# Shaping a minibinder against a bacterial cyclophilin-like domain

A tryptophan on a short stretch of helix, close to several tyrosines and two acidic residues, was the most distinctive feature of the site examined here. The target was a bacterial cyclophilin-like domain-containing protein, and the binder was an 82-residue minibinder with three helices. All structures and binding outcomes were computed, with no affinity measurements behind them.

Target sequence: MRKTKKMIIFTVAAYAWAACLDQAAPARDGRSTGGKQTMQITIKAKDTGQTILFNLNDSQAARDLVQQLPITTTIEDYGSNEKIFYPPLKLNTADTPLAKNIRAGTLAWYAPWGDVVLFYDTFRSANGLYALGQAASGTELIQRLSGTIQIEAVDRQPESSISGR

Starting binder: QAPLTEEEQKGLLQMRKIHHYYVSQAESEEQEAALDRLRDVLVDQWYEYMDENPDDDPDEFVEGFREELEALLAELQAAAAQ

A script chose the mutations. Each variant was built on the best design so far, called the incumbent, and compared with it.

## Helices 2 and 3 of the binder

The first variant combined Trp46Phe in helix 2 with Leu72Arg in helix 3. The starting design could not be placed reliably on the target, so neither original residue had assignable contacts. There was reason to expect that the pair made binding stronger, and the variant became the incumbent. It had a defined binding mode, although neither Phe46 nor Arg72 touched the target consistently. The benefit may have come through the binder's own packing or surface charge, and could not be credited to either mutation alone.

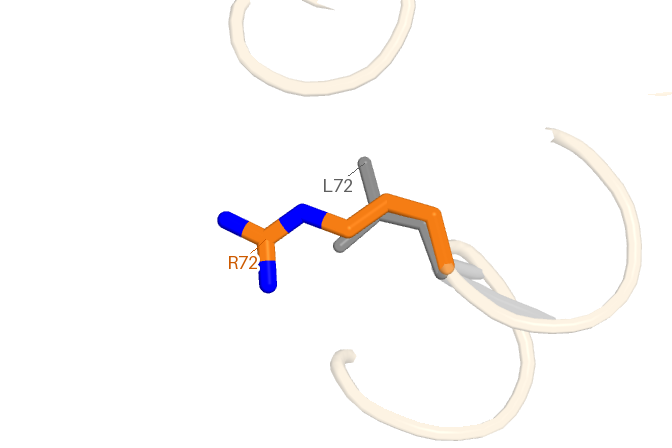
Leu72Arg, with the old binder overlaid on the new pose, shows the old side chain in gray and the new in orange, while target residues, blue in these close-ups, lie too far away to appear. The close-ups each come from a single predicted structure, whose polar contacts are dashed; a bond that most other predictions lack is treated as absent in the text.

## Helix 1 and the aromatic patch

Gln9Glu changed a helix 1 residue that rested against target Tyr86. Were the binder to take on this mutation, the predicted result would be a large loss of binding, so Gln9 stayed. The variant had no dependable placement on the target. Glutamate nearly matches glutamine in shape, which suggested that a negative charge was poorly tolerated beside this ring.

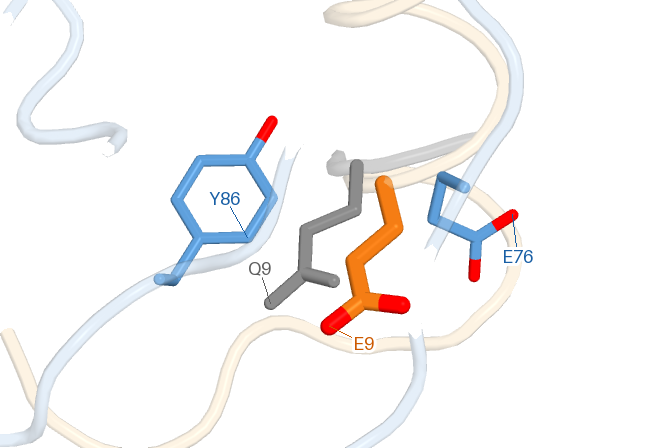
Gln9Glu is shown with target Glu76 and Tyr86.

Arg16Lys altered a residue with many partners on the target. Arg16 formed salt bridges with Glu82 and Asp115, made a hydrogen bond involving the backbone with Tyr78, and packed against Tyr78, Tyr110 and Trp113. As far as modelled binding went, the mutation was severely detrimental, and it was dropped. No clear binding mode survived, even though the positive charge remained. Arginine's flat guanidinium group can lie against rings while donating hydrogen bonds in several directions, a combination that lysine's single amino group probably could not reproduce.

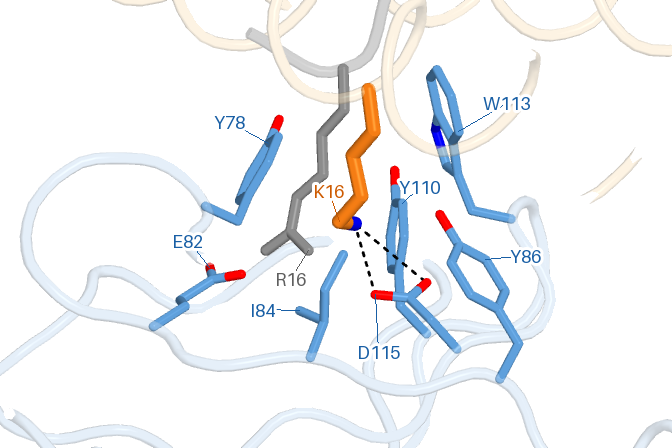
Arg16Lys is shown among target residues including Tyr78, Glu82, Tyr110, Trp113 and Asp115.

Leu12Tyr replaced a leucine, one helical turn before Arg16, that lay against target Trp113. There was reason to expect that it made binding much weaker, and the incumbent stood. The model could no longer settle on a complex. A long, rigid ring with a polar tip may have been unable to fit the space that leucine occupied.

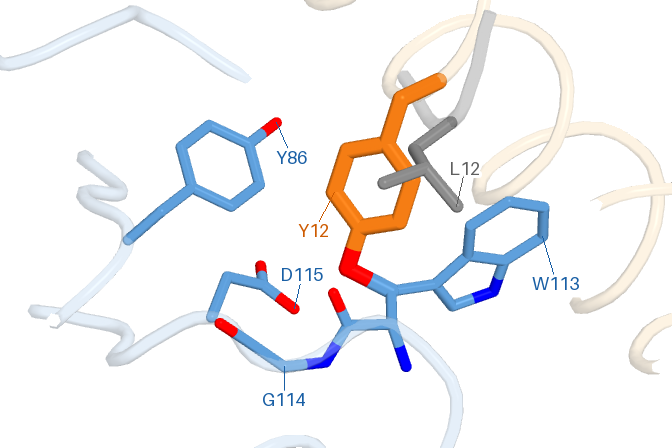
Leu12Tyr is shown with target Tyr86, Trp113, Gly114 and Asp115.

Leu12Ile changed the same contact with Trp113 while preserving size and hydrophobicity. With this mutation, the computed result was a steep loss of binding, and leucine was again retained. Here too the binder's position became uncertain, so excess bulk could not explain both results. Isoleucine branches nearer the backbone and is somewhat less favorable in helices, and the position appeared to depend on leucine's particular shape.

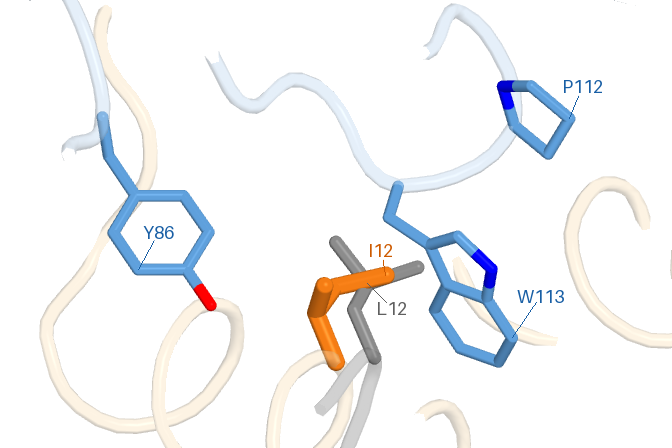
Leu12Ile is shown with target Tyr86, Pro112 and Trp113.

Pro3Trp+Arg16Trp changed an N-terminal loop residue that grazed target Pro88, along with the arginine that bridged Glu82 and Asp115. For predicted binding, the pair was highly detrimental and was discarded. The variant lacked a credible docked arrangement. Tryptophan offers an aromatic face but cannot form salt bridges, making position 16 a plausible cause, although the effect of Pro3Trp was not separated.

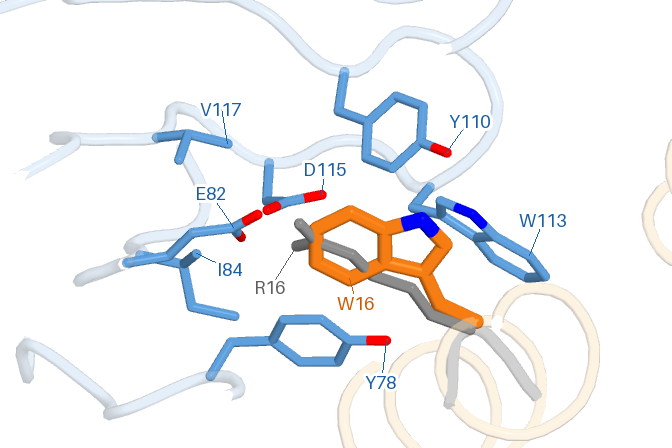
Arg16Trp, overlaid on the earlier design's pose, is shown with target residues including Tyr78, Glu82, Trp113 and Asp115.

## The rim of the interface

Asp40Asn exchanged an acid for an amide at a helix 2 position that only brushed target Pro112. There was reason to expect that it made binding stronger, and it was carried forward. Asn40 touched Pro112 just as lightly, while a hydrogen bond appeared elsewhere, between binder Gln45 and target Thr11. Removing a charge while staying small and polar may have suited this edge, but the local contacts did not explain the gain.

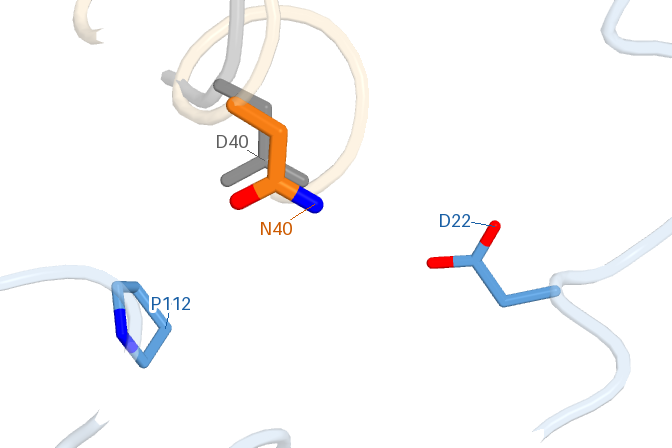
Asp40Asn is shown with target Asp22 and Pro112.

Ser24Arg enlarged a helix 1 residue that had no persistent contact with the target. Were the binder to adopt it, the expected result would be a major loss of binding, so Ser24 remained. The complex became poorly defined. With no direct interaction to lose at this position, the contacts offered no explanation.

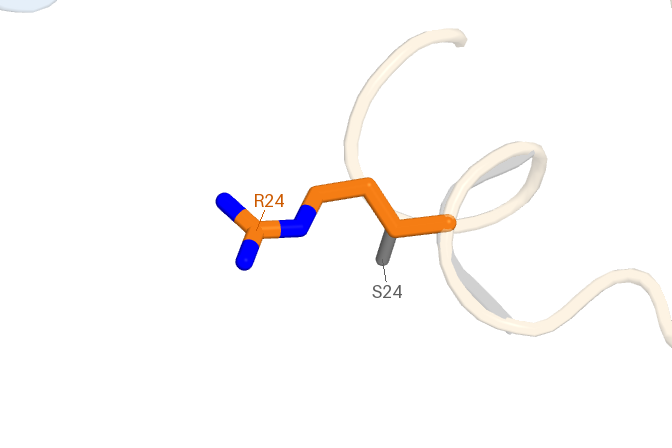
Ser24Arg is overlaid on the earlier design's pose, with no target residue near enough to be drawn.

His20Gln changed a residue one turn beyond Arg16 that made only glancing contact with target Tyr78. As far as computed binding went, the mutation was beneficial, and the variant became the incumbent. Gln20 formed a hydrogen bond to Tyr78, and binder Glu32 gained a salt bridge with target Arg124. Glutamine's flexible side chain may have reached a bonding geometry unavailable to the histidine ring.

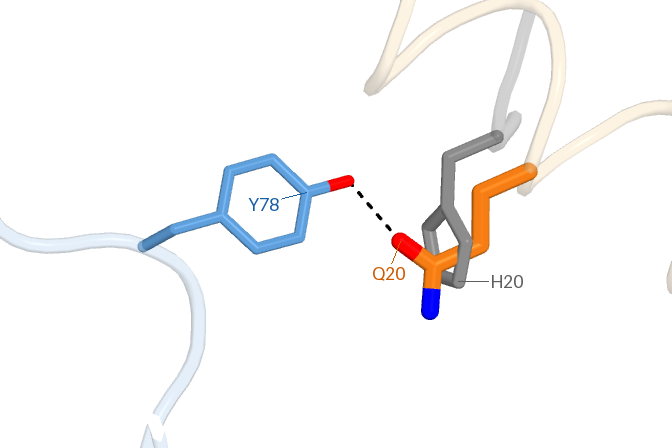
His20Gln is shown with target Tyr78.

Asn40Leu put a hydrophobic side chain in place of the amide that skimmed target Pro112. There was reason to expect that it weakened binding greatly, and Asn40 was kept. The variant could not be docked with confidence. Since both aspartate and asparagine had supported a defined complex, this position seemed to prefer a small polar group, with the neutral one favored.

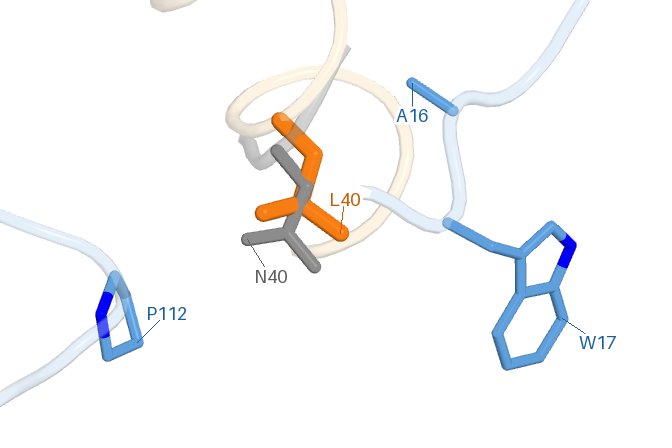
Asn40Leu is shown with target Ala16, Trp17 and Pro112.

## The target loop around Pro88

Leu4Ile+Glu60Ser altered two distant parts of the binder. Leu4, in the N-terminal loop, packed against target Tyr86, while Glu60, in helix 3, lightly touched target Lys5 and Lys6. Were the binder to take on both, the predicted result would be a large improvement in binding, and both entered the incumbent.

The binder shifted on the target. Ile4 packed against Tyr86 and Pro88 and formed a backbone-to-backbone hydrogen bond with Pro88, whereas Ser60 had no lasting contact. Three interactions disappeared: binder Pro3 with target Pro88, the hydrogen bond from binder Asp36 to target Asn127, and binder Tyr49 with target Ile8. Better seating of the N-terminal loop may have outweighed these losses, but this variant alone could not divide the credit.

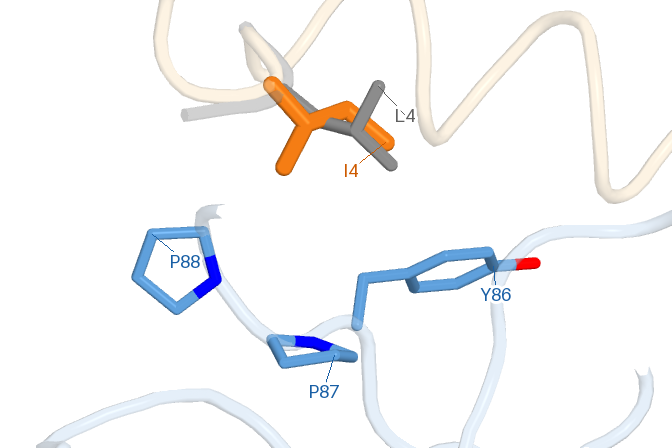
Leu4Ile is shown with target Tyr86, Pro87 and Pro88, with the old binder overlaid on the new pose.

Ile4Leu reversed just the loop mutation, at the residue now engaging Tyr86 and Pro88. In terms of modelled binding, the reversal was detrimental, so Ile4 stayed. The binder moved again, yet Leu4 kept both packing partners and the backbone hydrogen bond. Isoleucine therefore contributed in its own right, though not by being required for that bond. Its branching near the backbone, possibly a liability in the helix at position 12, may have helped steady an extended loop.

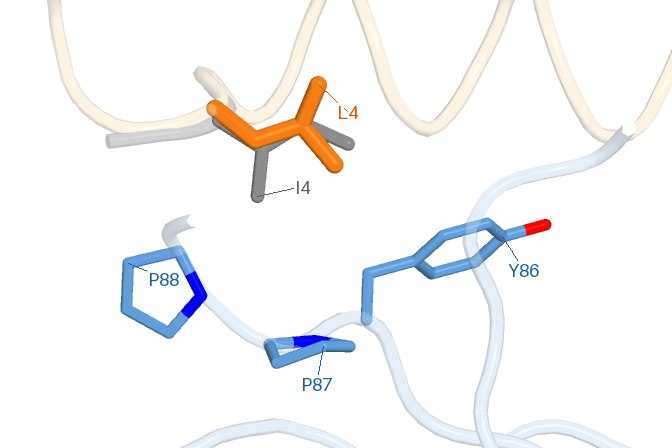
Ile4Leu is shown with target Tyr86, Pro87 and Pro88, with the old binder overlaid on the new pose.

Tyr47Arg replaced a helix 2 ring that packed against target Lys90. There was reason to expect that it made binding far weaker, and it was not retained. The binder was displaced, leaving Arg47 in marginal contact with target Trp113 and Gly114. Binder Arg16 also lost its hydrogen bond to Tyr78 and its salt bridge with Glu82. A tyrosine ring can cushion the hydrocarbon stem of lysine, whereas arginine brings a like charge, and repulsion may have pushed the binder out of register.

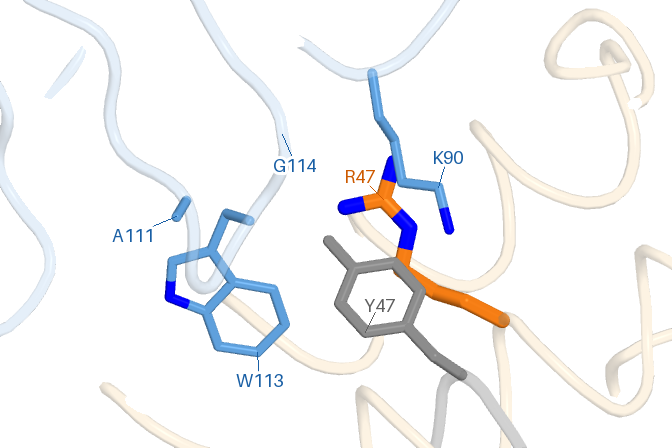
Tyr47Arg is shown with target Lys90, Ala111, Trp113 and Gly114.

## Around target Trp113

Arg16Glu+Glu52Arg reversed two charges. Arg16 lay against Trp113 and its neighboring tyrosines while pairing with Glu82 and Asp115, and Glu52 in helix 2 had no regular partner on the target. With both mutations, the expected result was a drastic loss of binding, and the incumbent was unchanged. No reliable complex emerged. Although net charge was preserved, Glu16 would have faced two acidic groups, a likely source of repulsion. The effect of Glu52Arg alone remained unknown.

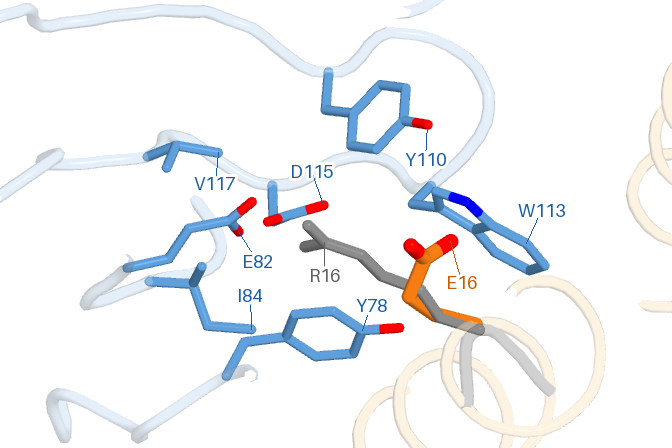
Arg16Glu, overlaid on the earlier design's pose, is shown with target residues including Glu82, Trp113 and Asp115.

Ile4Ala+Arg39Lys changed the loop residue bound to target Tyr86 and Pro88, together with a helix 2 arginine that lay against target Pro112 and Trp113. As far as predicted binding went, the pair was strongly detrimental and was set aside. The binder's placement was left unresolved. Alanine removes most of the packing surface at position 4, and lysine lacks arginine's flat end, so either change could have been responsible.

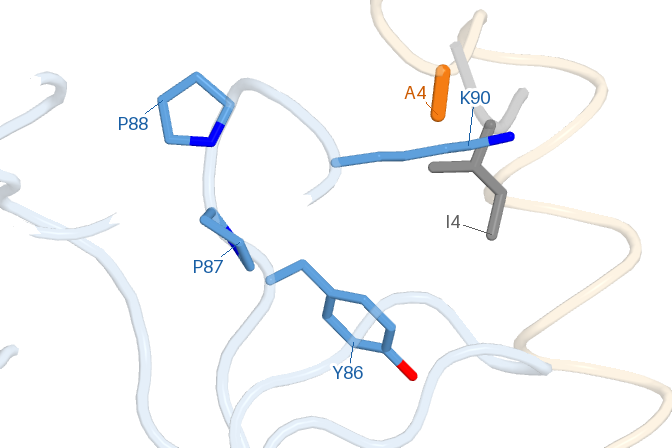
Ile4Ala is shown with target Tyr86, Pro87, Pro88 and Lys90.

Met15Ile+Phe65Met changed two neighbors of target Trp113. Met15 in helix 1 packed against it, and Phe65 in helix 3 just reached it. There was reason to expect that the pair made binding much weaker, and both original residues were kept. The model found no convincing binding mode. Isoleucine may have lacked methionine's flexible reach, or losing the phenylalanine may have loosened the helical bundle.

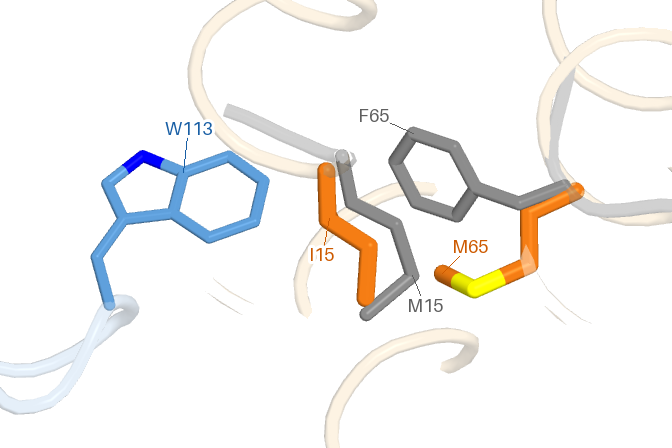
Met15Ile and Phe65Met, overlaid on the earlier design's pose, are shown with target Trp113.

Arg39Lys+Tyr47Phe made two conservative changes in helix 2, where Arg39 contacted target Pro112 and Trp113 and Tyr47 contacted target Lys90. Were the binder to take on both, the computed result would be a large loss of binding, so neither was adopted. The docking again became uncertain. Arg39Lys had now appeared in two such variants, which cast suspicion on it, but it was never tested alone and the missing tyrosine hydroxyl might also have mattered.

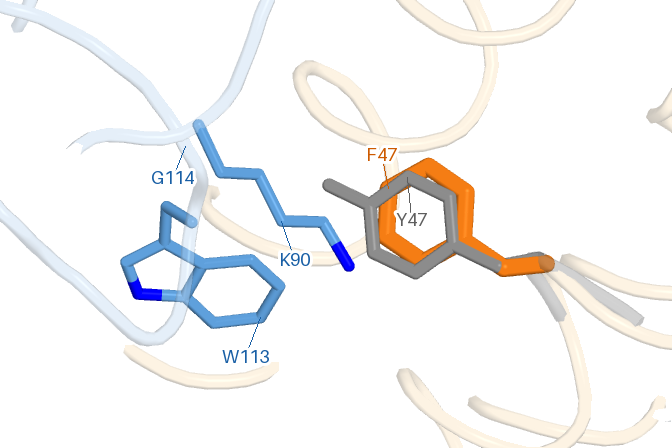
Tyr47Phe, overlaid on the earlier design's pose, is shown with target Lys90, Trp113 and Gly114.

## The complete interface

The best design overall carried Leu4Ile+His20Gln+Asp40Asn+Trp46Phe+Glu60Ser+Leu72Arg. It was predicted to bind far better than the starting design, with a confidently modelled interface.

Final binder: QAPITEEEQKGLLQMRKIHQYYVSQAESEEQEAALDRLRNVLVDQFYEYMDENPDDDPDSFVEGFREELEARLAELQAAAAQ

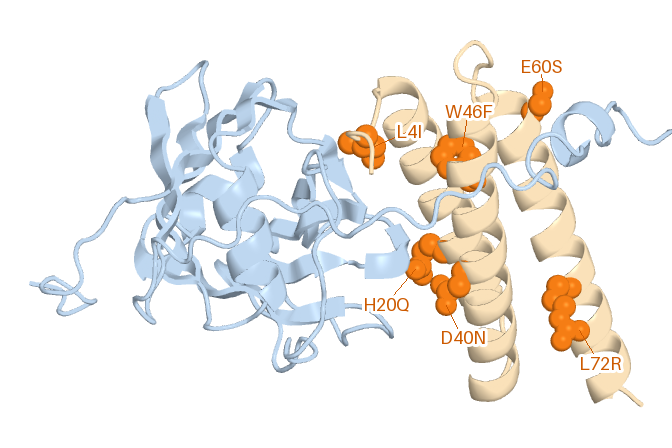
The final complex is shown with the target in pale blue, the binder in pale orange and the side chains that differ from the start as orange spheres.

The predictions favored an arginine at binder position 16, where one side chain could meet target Glu82 and Asp115 as well as the rings of Tyr78, Tyr110 and Trp113. Even lysine was a poor substitute. Binder Met15, His19, Arg39 and Val43 surrounded target Trp113, and Leu13 covered Tyr78. The case for keeping Met15 and Arg39 rested on paired mutations, while Leu13, His19 and Val43 were never varied.

Along the target loop, the predictions favored neutral Gln9 and the specific shape of Leu12, which both packed against Tyr86 in the final model. They preferred isoleucine to leucine at position 4, with its backbone bonded to target Pro88, and tyrosine to arginine at position 47, against target Lys90. At the rim they favored neutral amides at positions 20 and 40, although the hydrogen bond from Gln20 was not among the final model's contacts.

The changes to avoid, on these predictions, were any tested replacement of Arg16, an acid at position 9, tyrosine or isoleucine at 12, leucine at 40, and arginine at 24 or 47. The modelled interface favored close matches of shape and charge so strongly that even conservative substitutions could undo it.